Engineer: How does a binder hold a surface where oily side chains lie among charged groups and exposed backbone? It has to cover the former while finding partners for any polar atoms it takes away from water. Our target is the large ribosomal subunit protein uL23 from a Candidatus Woesearchaeota archaeon, and the binder is a nanobody.

The target sequence is: MNPYEILNFPKTTEKAIRIMDSENKLVFSVKRTAKKPEIKKAVETAFKVKVERVRTLITPQGEKKAYITLTKDTPAMDLASDLGIM

The starting nanobody is: QVQLVESGGGLVQAGGSLRLSCAASGYEDDSVTLGWFRQAPGKEREGVAAMIVALGMLLYADSVKGRFTISRDKGKNTVYLQMDSLKPEDTATYYCAAKEIKAGGRVISHWGQGTQVTVSS

Predicted complex (target, then binder):
Amino acid sequence: MNPYEILNFPKTTEKAIRIMDSENKLVFSVKRTAKKPEIKKAVETAFKVKVERVRTLITPQGEKKAYITLTKDTPAMDLASDLGIM
Amino acid sequence: QVQLVESGGGLVQAGGSLRLSCAASGYEDDSVTLGWFRQAPGKEREGVAAMIVALGMLLYADSVKGRFTISRDKGKNTVYLQMDSLKPEDTATYYCAAKEIKAGGRVISHWGQGTQVTVSS
């Protein structure tokens, strides 16, 4: 699987950071055509984590965002901070 | 064993440019994030730019987007941070980092000694 064709970039807005801390979720901009199983696999492969759930939406501007819930074993805030994503 | 050595820091006037270099070796491309962090006096260390090598993904702090560029010359085992349109707020010690991702999303961080960047008004 080629994660480059699935994940565009992480969202690092104040709201995304709050969600990361409070809900253990990563927020990514993803390819418009990306499906939830593909997003799950890309994240699990790239970050060596287990993904509990993926939700997606398309913004009015046409951006597809993914809300990726990690299992409790991996605090999303710690992962993002350690990698320098935020 | 991961080794990181930064260079290229210095004093520069606002609006100027600097290029930082980090000789970086001893990691596997499929499990590493290479990056630059900075720390100004009295502030917490913050991420500036990162390269998630397995994804080919480049990440930037909002404060440096459009002004800073991270890159890598794999043949020279060197990571660069090109800093353009420098502002006094960019004054900090800049650290190169190699962050190995292990099973379970655990991150082992390796840091260089840091190089000082001072931007005068």

Analyst: Every structure and binding outcome here is a computed prediction rather than a measurement. Numbering runs sequentially along each chain, without an antibody scheme. All replacements are in the binder, and each design is compared with its parent, the best design so far.

Engineer: What happens with Leu59Ile in CDR2 and Lys99Arg in CDR3?

Analyst: The pair is predicted to be damaging, so the parent stays. Binder Leu59 rests against target Pro10 and Ile85, while binder Lys99 hydrogen-bonds to the backbone of target Asp82 and lies against it and Leu83. The variant has no reliable pose. Both replacements preserve chemical class, which suggests that shape matters, but neither can be singled out.

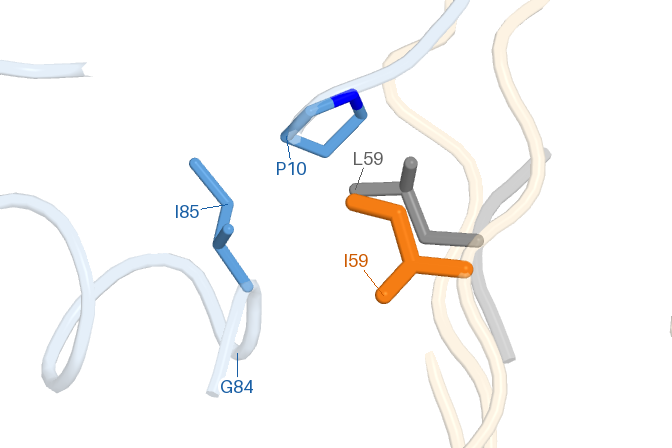
Leu59Ile is shown with the old side chain in gray, the new one in orange, and target Pro10, Gly84 and Ile85 in blue. Dashes in these pictures mark polar contacts in a single prediction; the text follows the consensus of the predictions, so the two can differ.

Engineer: And Thr33Leu in CDR1 with Gly105Asp in CDR3?

Analyst: They are predicted to destabilize the complex and are dropped. Binder Thr33 only grazes target Leu83, whereas binder Gly105 pairs backbone to backbone with target Lys48. The design cannot be placed with confidence. Aspartate might disturb that hydrogen bond, though the leucine could also contribute.

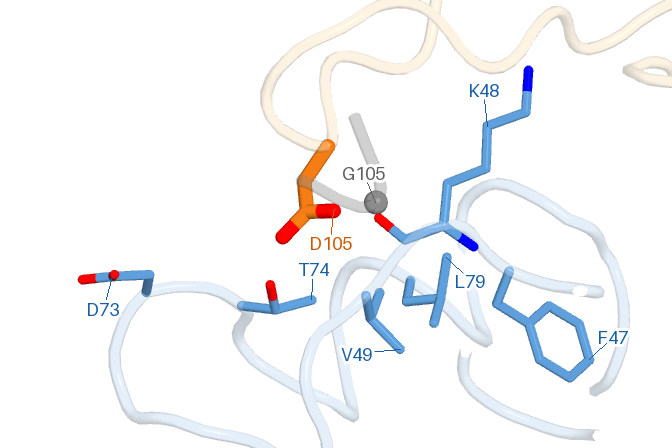
Gly105Asp is overlaid on the parent's pose, near target Phe47, Lys48, Val49 and Thr74.

Engineer: What about Lys102Arg in CDR3?

Analyst: It is predicted to be tolerated, with no gain, so the parent is unchanged. The lysine brushes target Lys48, and arginine brushes both that residue and Phe47. Binder Ile52 meanwhile loses its packing on target Phe47. Exchanging positive side chains at the interface's edge seems to matter little.

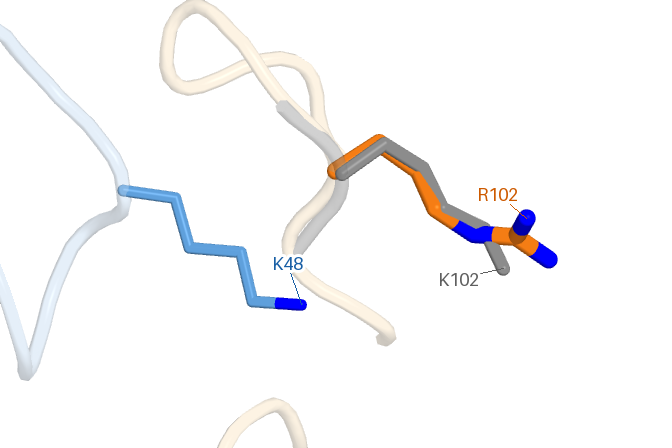
Lys102Arg appears beside target Lys48.

Engineer: How does Gly104Glu, in the same loop, fare?

Analyst: The prediction is damaging, and glycine stays. Its backbone hydrogen-bonds to target Thr74 and to the backbone of target Lys48. With glutamate, no dependable binding geometry emerges. Glycine reaches backbone angles that other residues find costly, and this loop may need that freedom.

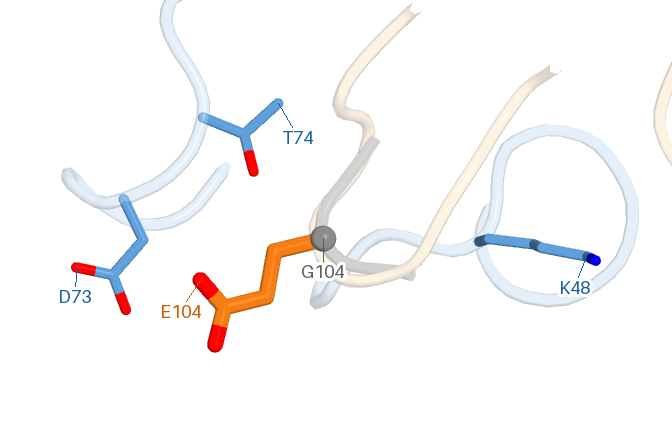
Gly104Glu is drawn with target Lys48, Asp73 and Thr74.

Engineer: Suppose Ala54Met in CDR2 comes with Lys102Tyr.

Analyst: That design is predicted to be neutral and is not adopted. Binder Ala54 just reaches target Tyr4, while methionine settles against target Thr45. Tyrosine, like the lysine before it, only skims target Lys48. The added packing brings no net benefit in this combination.

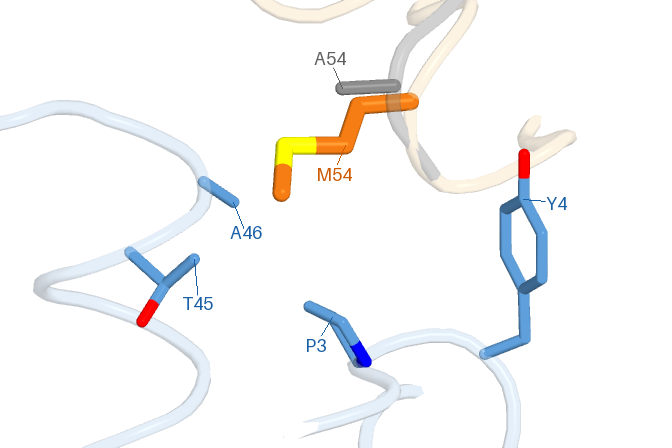
Ala54Met is shown among target Pro3, Tyr4, Thr45 and Ala46.

Engineer: What do Lys99Glu, Ala103Ile and Gly104Ala do together in CDR3?

Analyst: They are predicted to destabilize the complex, so none is kept. In the parent, binder Lys99 bonds to target Asp82, binder Ala103 lightly touches target Lys48, and binder Gly104 bonds to target Lys48 and Thr74. The new contacts are uncertain. Glutamate near an aspartate could be repulsive, and losing glycine could strain the loop, but the effects cannot be separated.

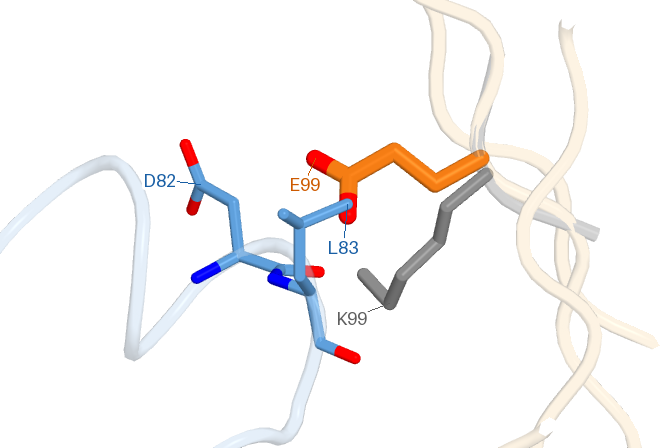
Lys99Glu is superimposed on the parent's pose beside target Asp82 and Leu83.

Engineer: And Ile101Leu alone, also in CDR3?

Analyst: It is predicted to be damaging, and the parent stands. Binder Ile101 nestles against target Phe47, Lys48 and Leu83, and its backbone hydrogen-bonds to that lysine. Leucine gives no trustworthy pose. Since the two are isomers, I infer that this patch is sensitive to where the side chain branches.

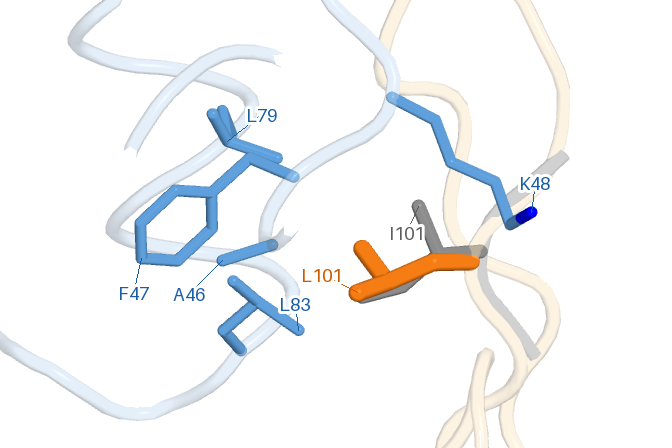
Ile101Leu appears with target Phe47, Lys48, Leu79 and Leu83.

Engineer: What does Gly56Ala do in CDR2?

Analyst: It is predicted to be tolerated, though doubtfully, because its pose is unresolved. Binder Gly56 makes a backbone hydrogen bond to target Tyr4. Alanine could in principle make it too, but whether it does is unclear. The parent stays.

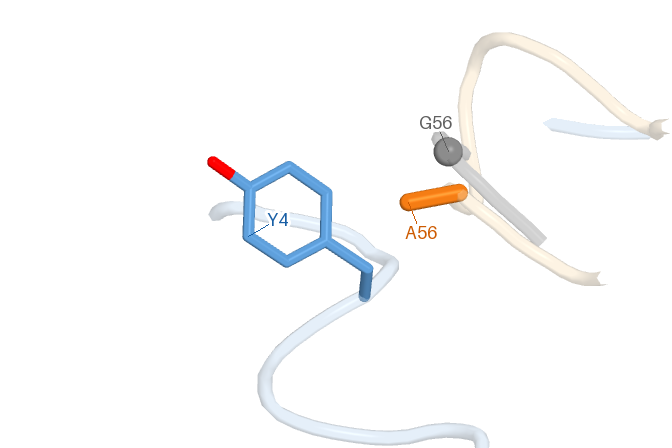
Gly56Ala is shown next to target Tyr4.

Engineer: How about Ala103Pro in CDR3?

Analyst: This replacement is predicted to be advantageous, and the design becomes the parent. Alanine and proline both merely graze target Lys48, so contacts do not explain the gain. Proline restricts the backbone and may favor the loop's bound shape.

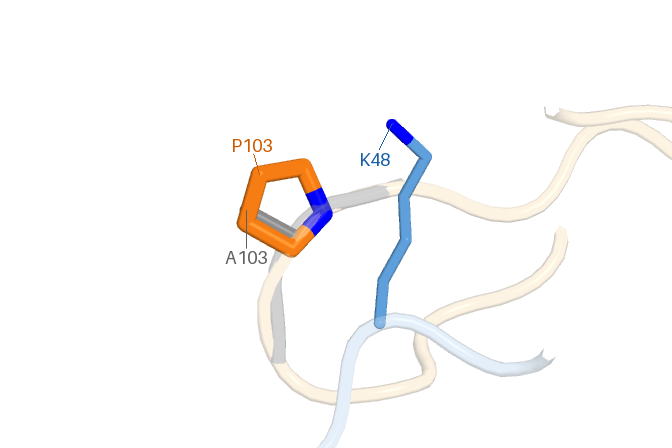
Ala103Pro is drawn beside target Lys48.

Engineer: With that proline in place, what does Ile101Trp do?

Analyst: Tryptophan is predicted to destabilize the complex and is discarded. Isoleucine fits against target Phe47, Lys48 and Leu83 in the parent, while the variant has no convincing placement. Taken with the leucine result, this suggests that hydrophobicity is insufficient without a matching shape.

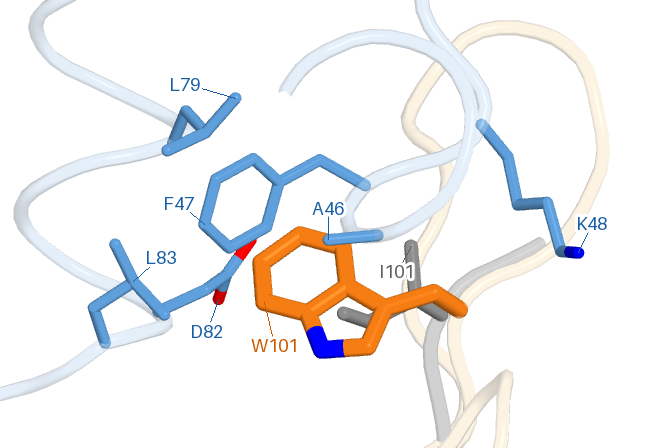
Ile101Trp is shown among target Phe47, Lys48, Asp82 and Leu83.

Engineer: Consider Met57Leu in CDR2 with Gly105Ser and Val107Glu in CDR3.

Analyst: The combination is predicted to be severely damaging, leaving the parent in place. Binder Met57 covers target Leu7, Phe9 and Phe28, binder Gly105 bonds to the backbone of target Lys48, and binder Val107 leans on target Asp82 and Leu83. No reliable pose remains. A negative charge beside that acidic and oily pair is a plausible culprit, though it is not isolated.

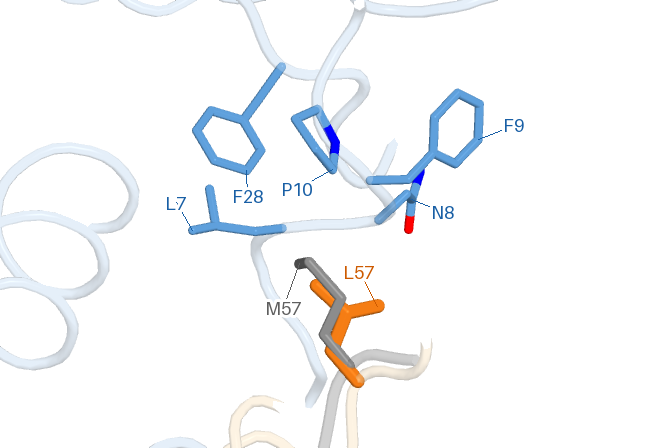
Met57Leu is overlaid on the parent's pose near target Leu7, Phe9, Pro10 and Phe28.

Engineer: What about Ile52His, Gly56Arg and Leu59Val, all in CDR2?

Analyst: Together they are predicted to stabilize the complex, and all carry forward. In the parent, binder Ile52 scarcely reaches target Phe47 and Ile85. Histidine packs against target Ala46 and Phe47 and hydrogen-bonds to the alanine's backbone. Binder position 56 has no steady contact before or after, and valine keeps target Pro10 while losing Ile85.

Elsewhere, binder Phe37, Met57 and Pro103 gain packing on target Gly84, Asn8 and Lys48, respectively, while binder Met57 and Ile101 lose it on target Leu7 and Lys48. A ring that both packs and hydrogen-bonds seems suited to this mixed surface, but the credit belongs to the set.

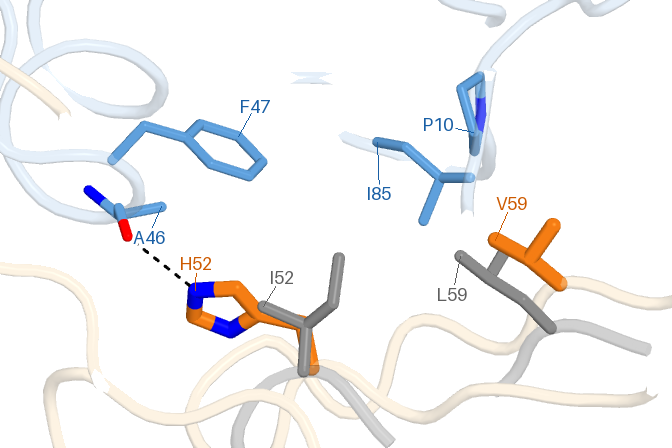
Ile52His and Leu59Val appear with target Pro10, Ala46, Phe47 and Ile85.

Engineer: And Met57Gln with Gly104Phe on that parent?

Analyst: They are predicted to be damaging and are not retained. Binder Met57 lies against target Asn8, Phe9, Pro10 and Phe28. Glutamine loses the last of these but hydrogen-bonds to the backbone of target Leu7, Asn8 and Phe9. Phenylalanine preserves glycine's bonds to target Lys48 and Thr74 and adds packing on Asp73, while binder Pro103 loses its packing on target Lys48. The new contacts may fail to repay the cost of dehydrating an amide or constraining the loop.

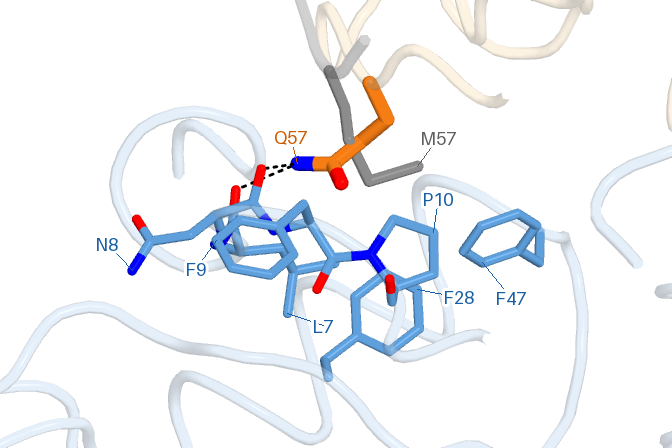
Met57Gln is drawn with target Leu7, Asn8, Phe9, Pro10 and Phe28.

Engineer: What follows from Lys99Ile and Val107Lys?

Analyst: A large destabilization of the complex is predicted, so both are dropped. Binder Lys99 and Val107 both rest on target Leu83, with the lysine bonding to the backbone of target Asp82 and the valine packing against that residue. The variant's pose is uncertain. Isoleucine's side chain cannot donate that bond, and the relocated lysine may be a poor substitute for compact valine.

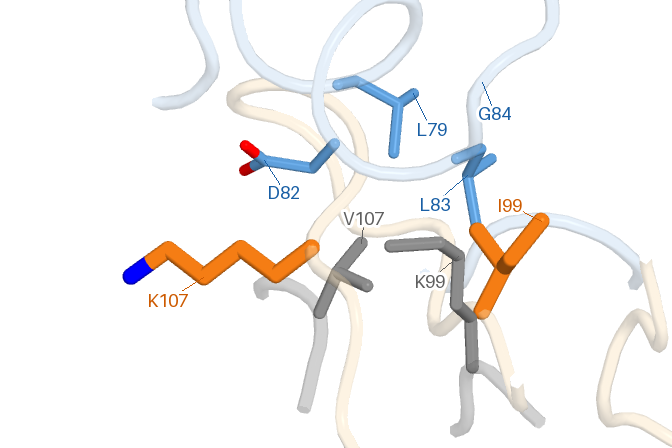
Lys99Ile and Val107Lys are superimposed on the parent's pose near target Leu79, Asp82, Leu83 and Gly84.

Engineer: What about Val107Tyr by itself?

Analyst: It is predicted to be strongly damaging, and valine stays. The packing on target Asp82 and Leu83 gives way to an unresolved interface. This design isolates the position, and suggests there is little room for a large side chain against that helix.

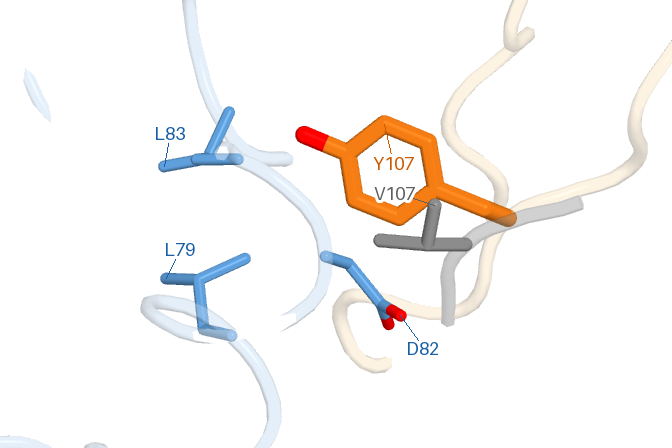
Val107Tyr is shown beside target Leu79, Asp82 and Leu83.

Engineer: How do Gly104Asp and Gly105Leu fare together?

Analyst: They are predicted to destabilize the complex greatly, and the parent holds. Both glycines hydrogen-bond to the backbone of target Lys48, and the first also bonds to target Thr74. The variant cannot be positioned reliably. Added side chains may hinder the turn that brings the backbones together.

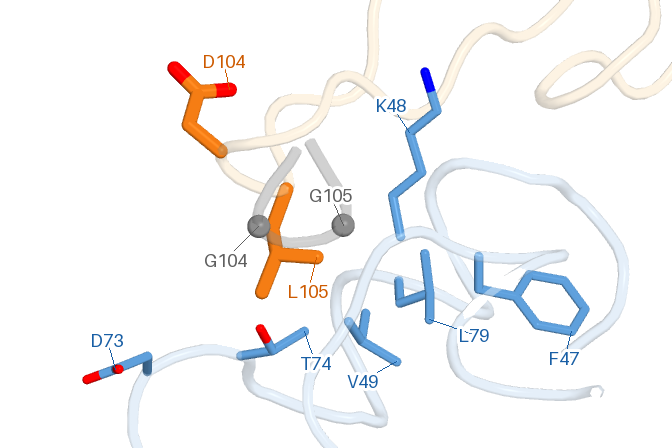
Gly104Asp and Gly105Leu are overlaid on the parent's pose with target Lys48, Val49, Asp73 and Thr74.

Engineer: What does Ala54Leu do in CDR2?

Analyst: Leucine is predicted to be advantageous and joins the parent. Where alanine only brushes target Tyr4, leucine reaches target Pro3 and Thr45, plausibly burying more nonpolar surface. Contacts with target Lys48 also shift: binder Asp29 gains a salt bridge, binder Ile101 regains packing and a backbone hydrogen bond, and binder Ser31 and Pro103 lose their packing. Methionine also reaches target Thr45 without a gain, although in another parent and alongside another replacement, so size alone may not be enough.

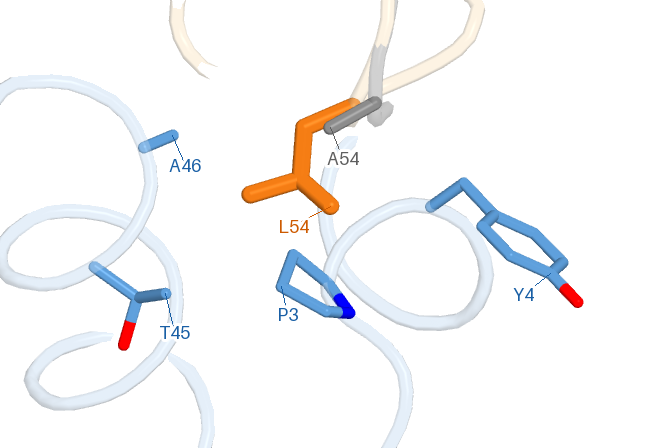
Ala54Leu appears among target Pro3, Tyr4, Thr45 and Ala46.

Engineer: And Asp30Glu with Thr33Met in CDR1?

Analyst: The pair is predicted to stabilize the complex and is kept. Neither acid has a steady target contact. Threonine grazes target Leu83, and methionine grazes both it and Ile85. Binder Ser31 gains a hydrogen bond to the backbone of target Thr45, while binder Ile101 loses packing on target Lys48. The direct contacts explain little, so the benefit may come from a shift in the loop.

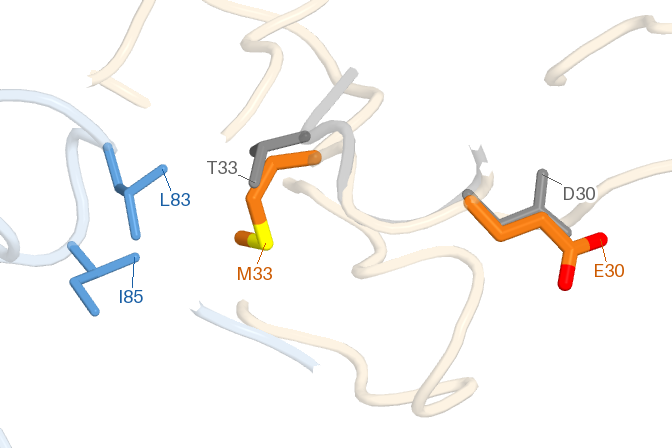
Thr33Met and Asp30Glu are drawn with target Leu83 and Ile85.

Engineer: What about His52Leu, Pro103Gln and Gly105Met?

Analyst: That design is predicted to be severely damaging and is set aside. Binder His52 bonds to target Ala46 and packs against it and Phe47. Binder Pro103 skims target Lys48, whose backbone pairs with binder Gly105. The variant has no dependable pose. Leucine lacks histidine's hydrogen-bonding ring, and the other replacements may reshape CDR3, but their shares are unknown.

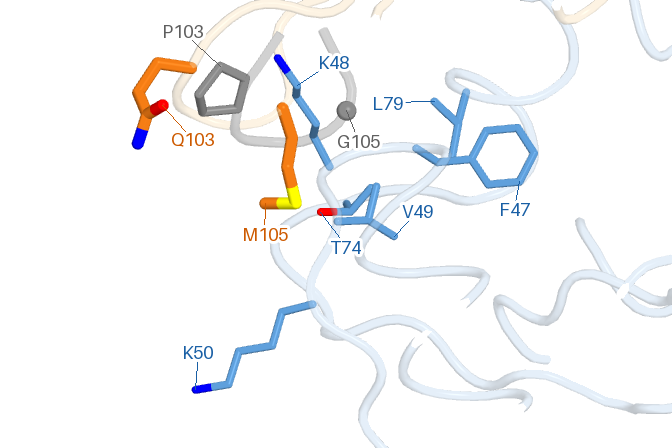
Gly105Met and Pro103Gln are superimposed on the parent's pose near target Phe47, Lys48, Val49 and Thr74.

Engineer: Which design comes out best overall?

Analyst: The one carrying Asp30Glu, Thr33Met, Ile52His, Ala54Leu, Gly56Arg, Leu59Val and Ala103Pro. Its predicted binding is far better than the starting nanobody's, and its interface is modelled with confidence.

Its sequence is: QVQLVESGGGLVQAGGSLRLSCAASGYEDESVMLGWFRQAPGKEREGVAAMHVLLRMLVYADSVKGRFTISRDKGKNTVYLQMDSLKPEDTATYYCAAKEIKPGGRVISHWGQGTQVTVSS

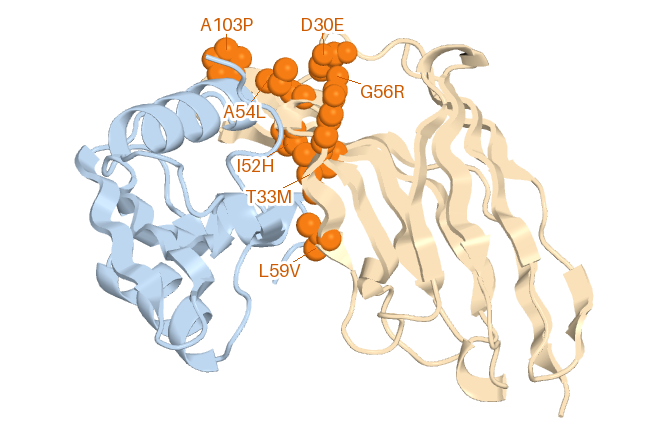
The whole final complex shows the target in pale blue and the binder in pale orange, with side chains that differ from the start as orange spheres.

Engineer: So what does this target want from a binder?

Analyst: The predictions favor closely fitted hydrophobic packing combined with hydrogen bonds to the target's backbone. In the binder's CDR3, that means isoleucine at 101 against target Phe47 and Leu83, compact valine at 107, and lysine at 99 reaching the backbone of target Asp82. They also favor proline at binder position 103, followed by two glycines that pair with target Lys48.

In CDR2, the favored binder has histidine at 52 by target Ala46, leucines at 54 and 55 against the same helix, and flexible methionine at 57 over target Phe9 and Phe28. Binder Val59 covers target Pro10, and in CDR1 binder Asp29 supplies a countercharge for target Lys48.

The predictions argue against reshaping binder Ile101, enlarging Val107 or giving Gly104 a side chain. They also favor leaving binder Met57, Lys99 and Gly105 alone, although that evidence comes only from combined replacements.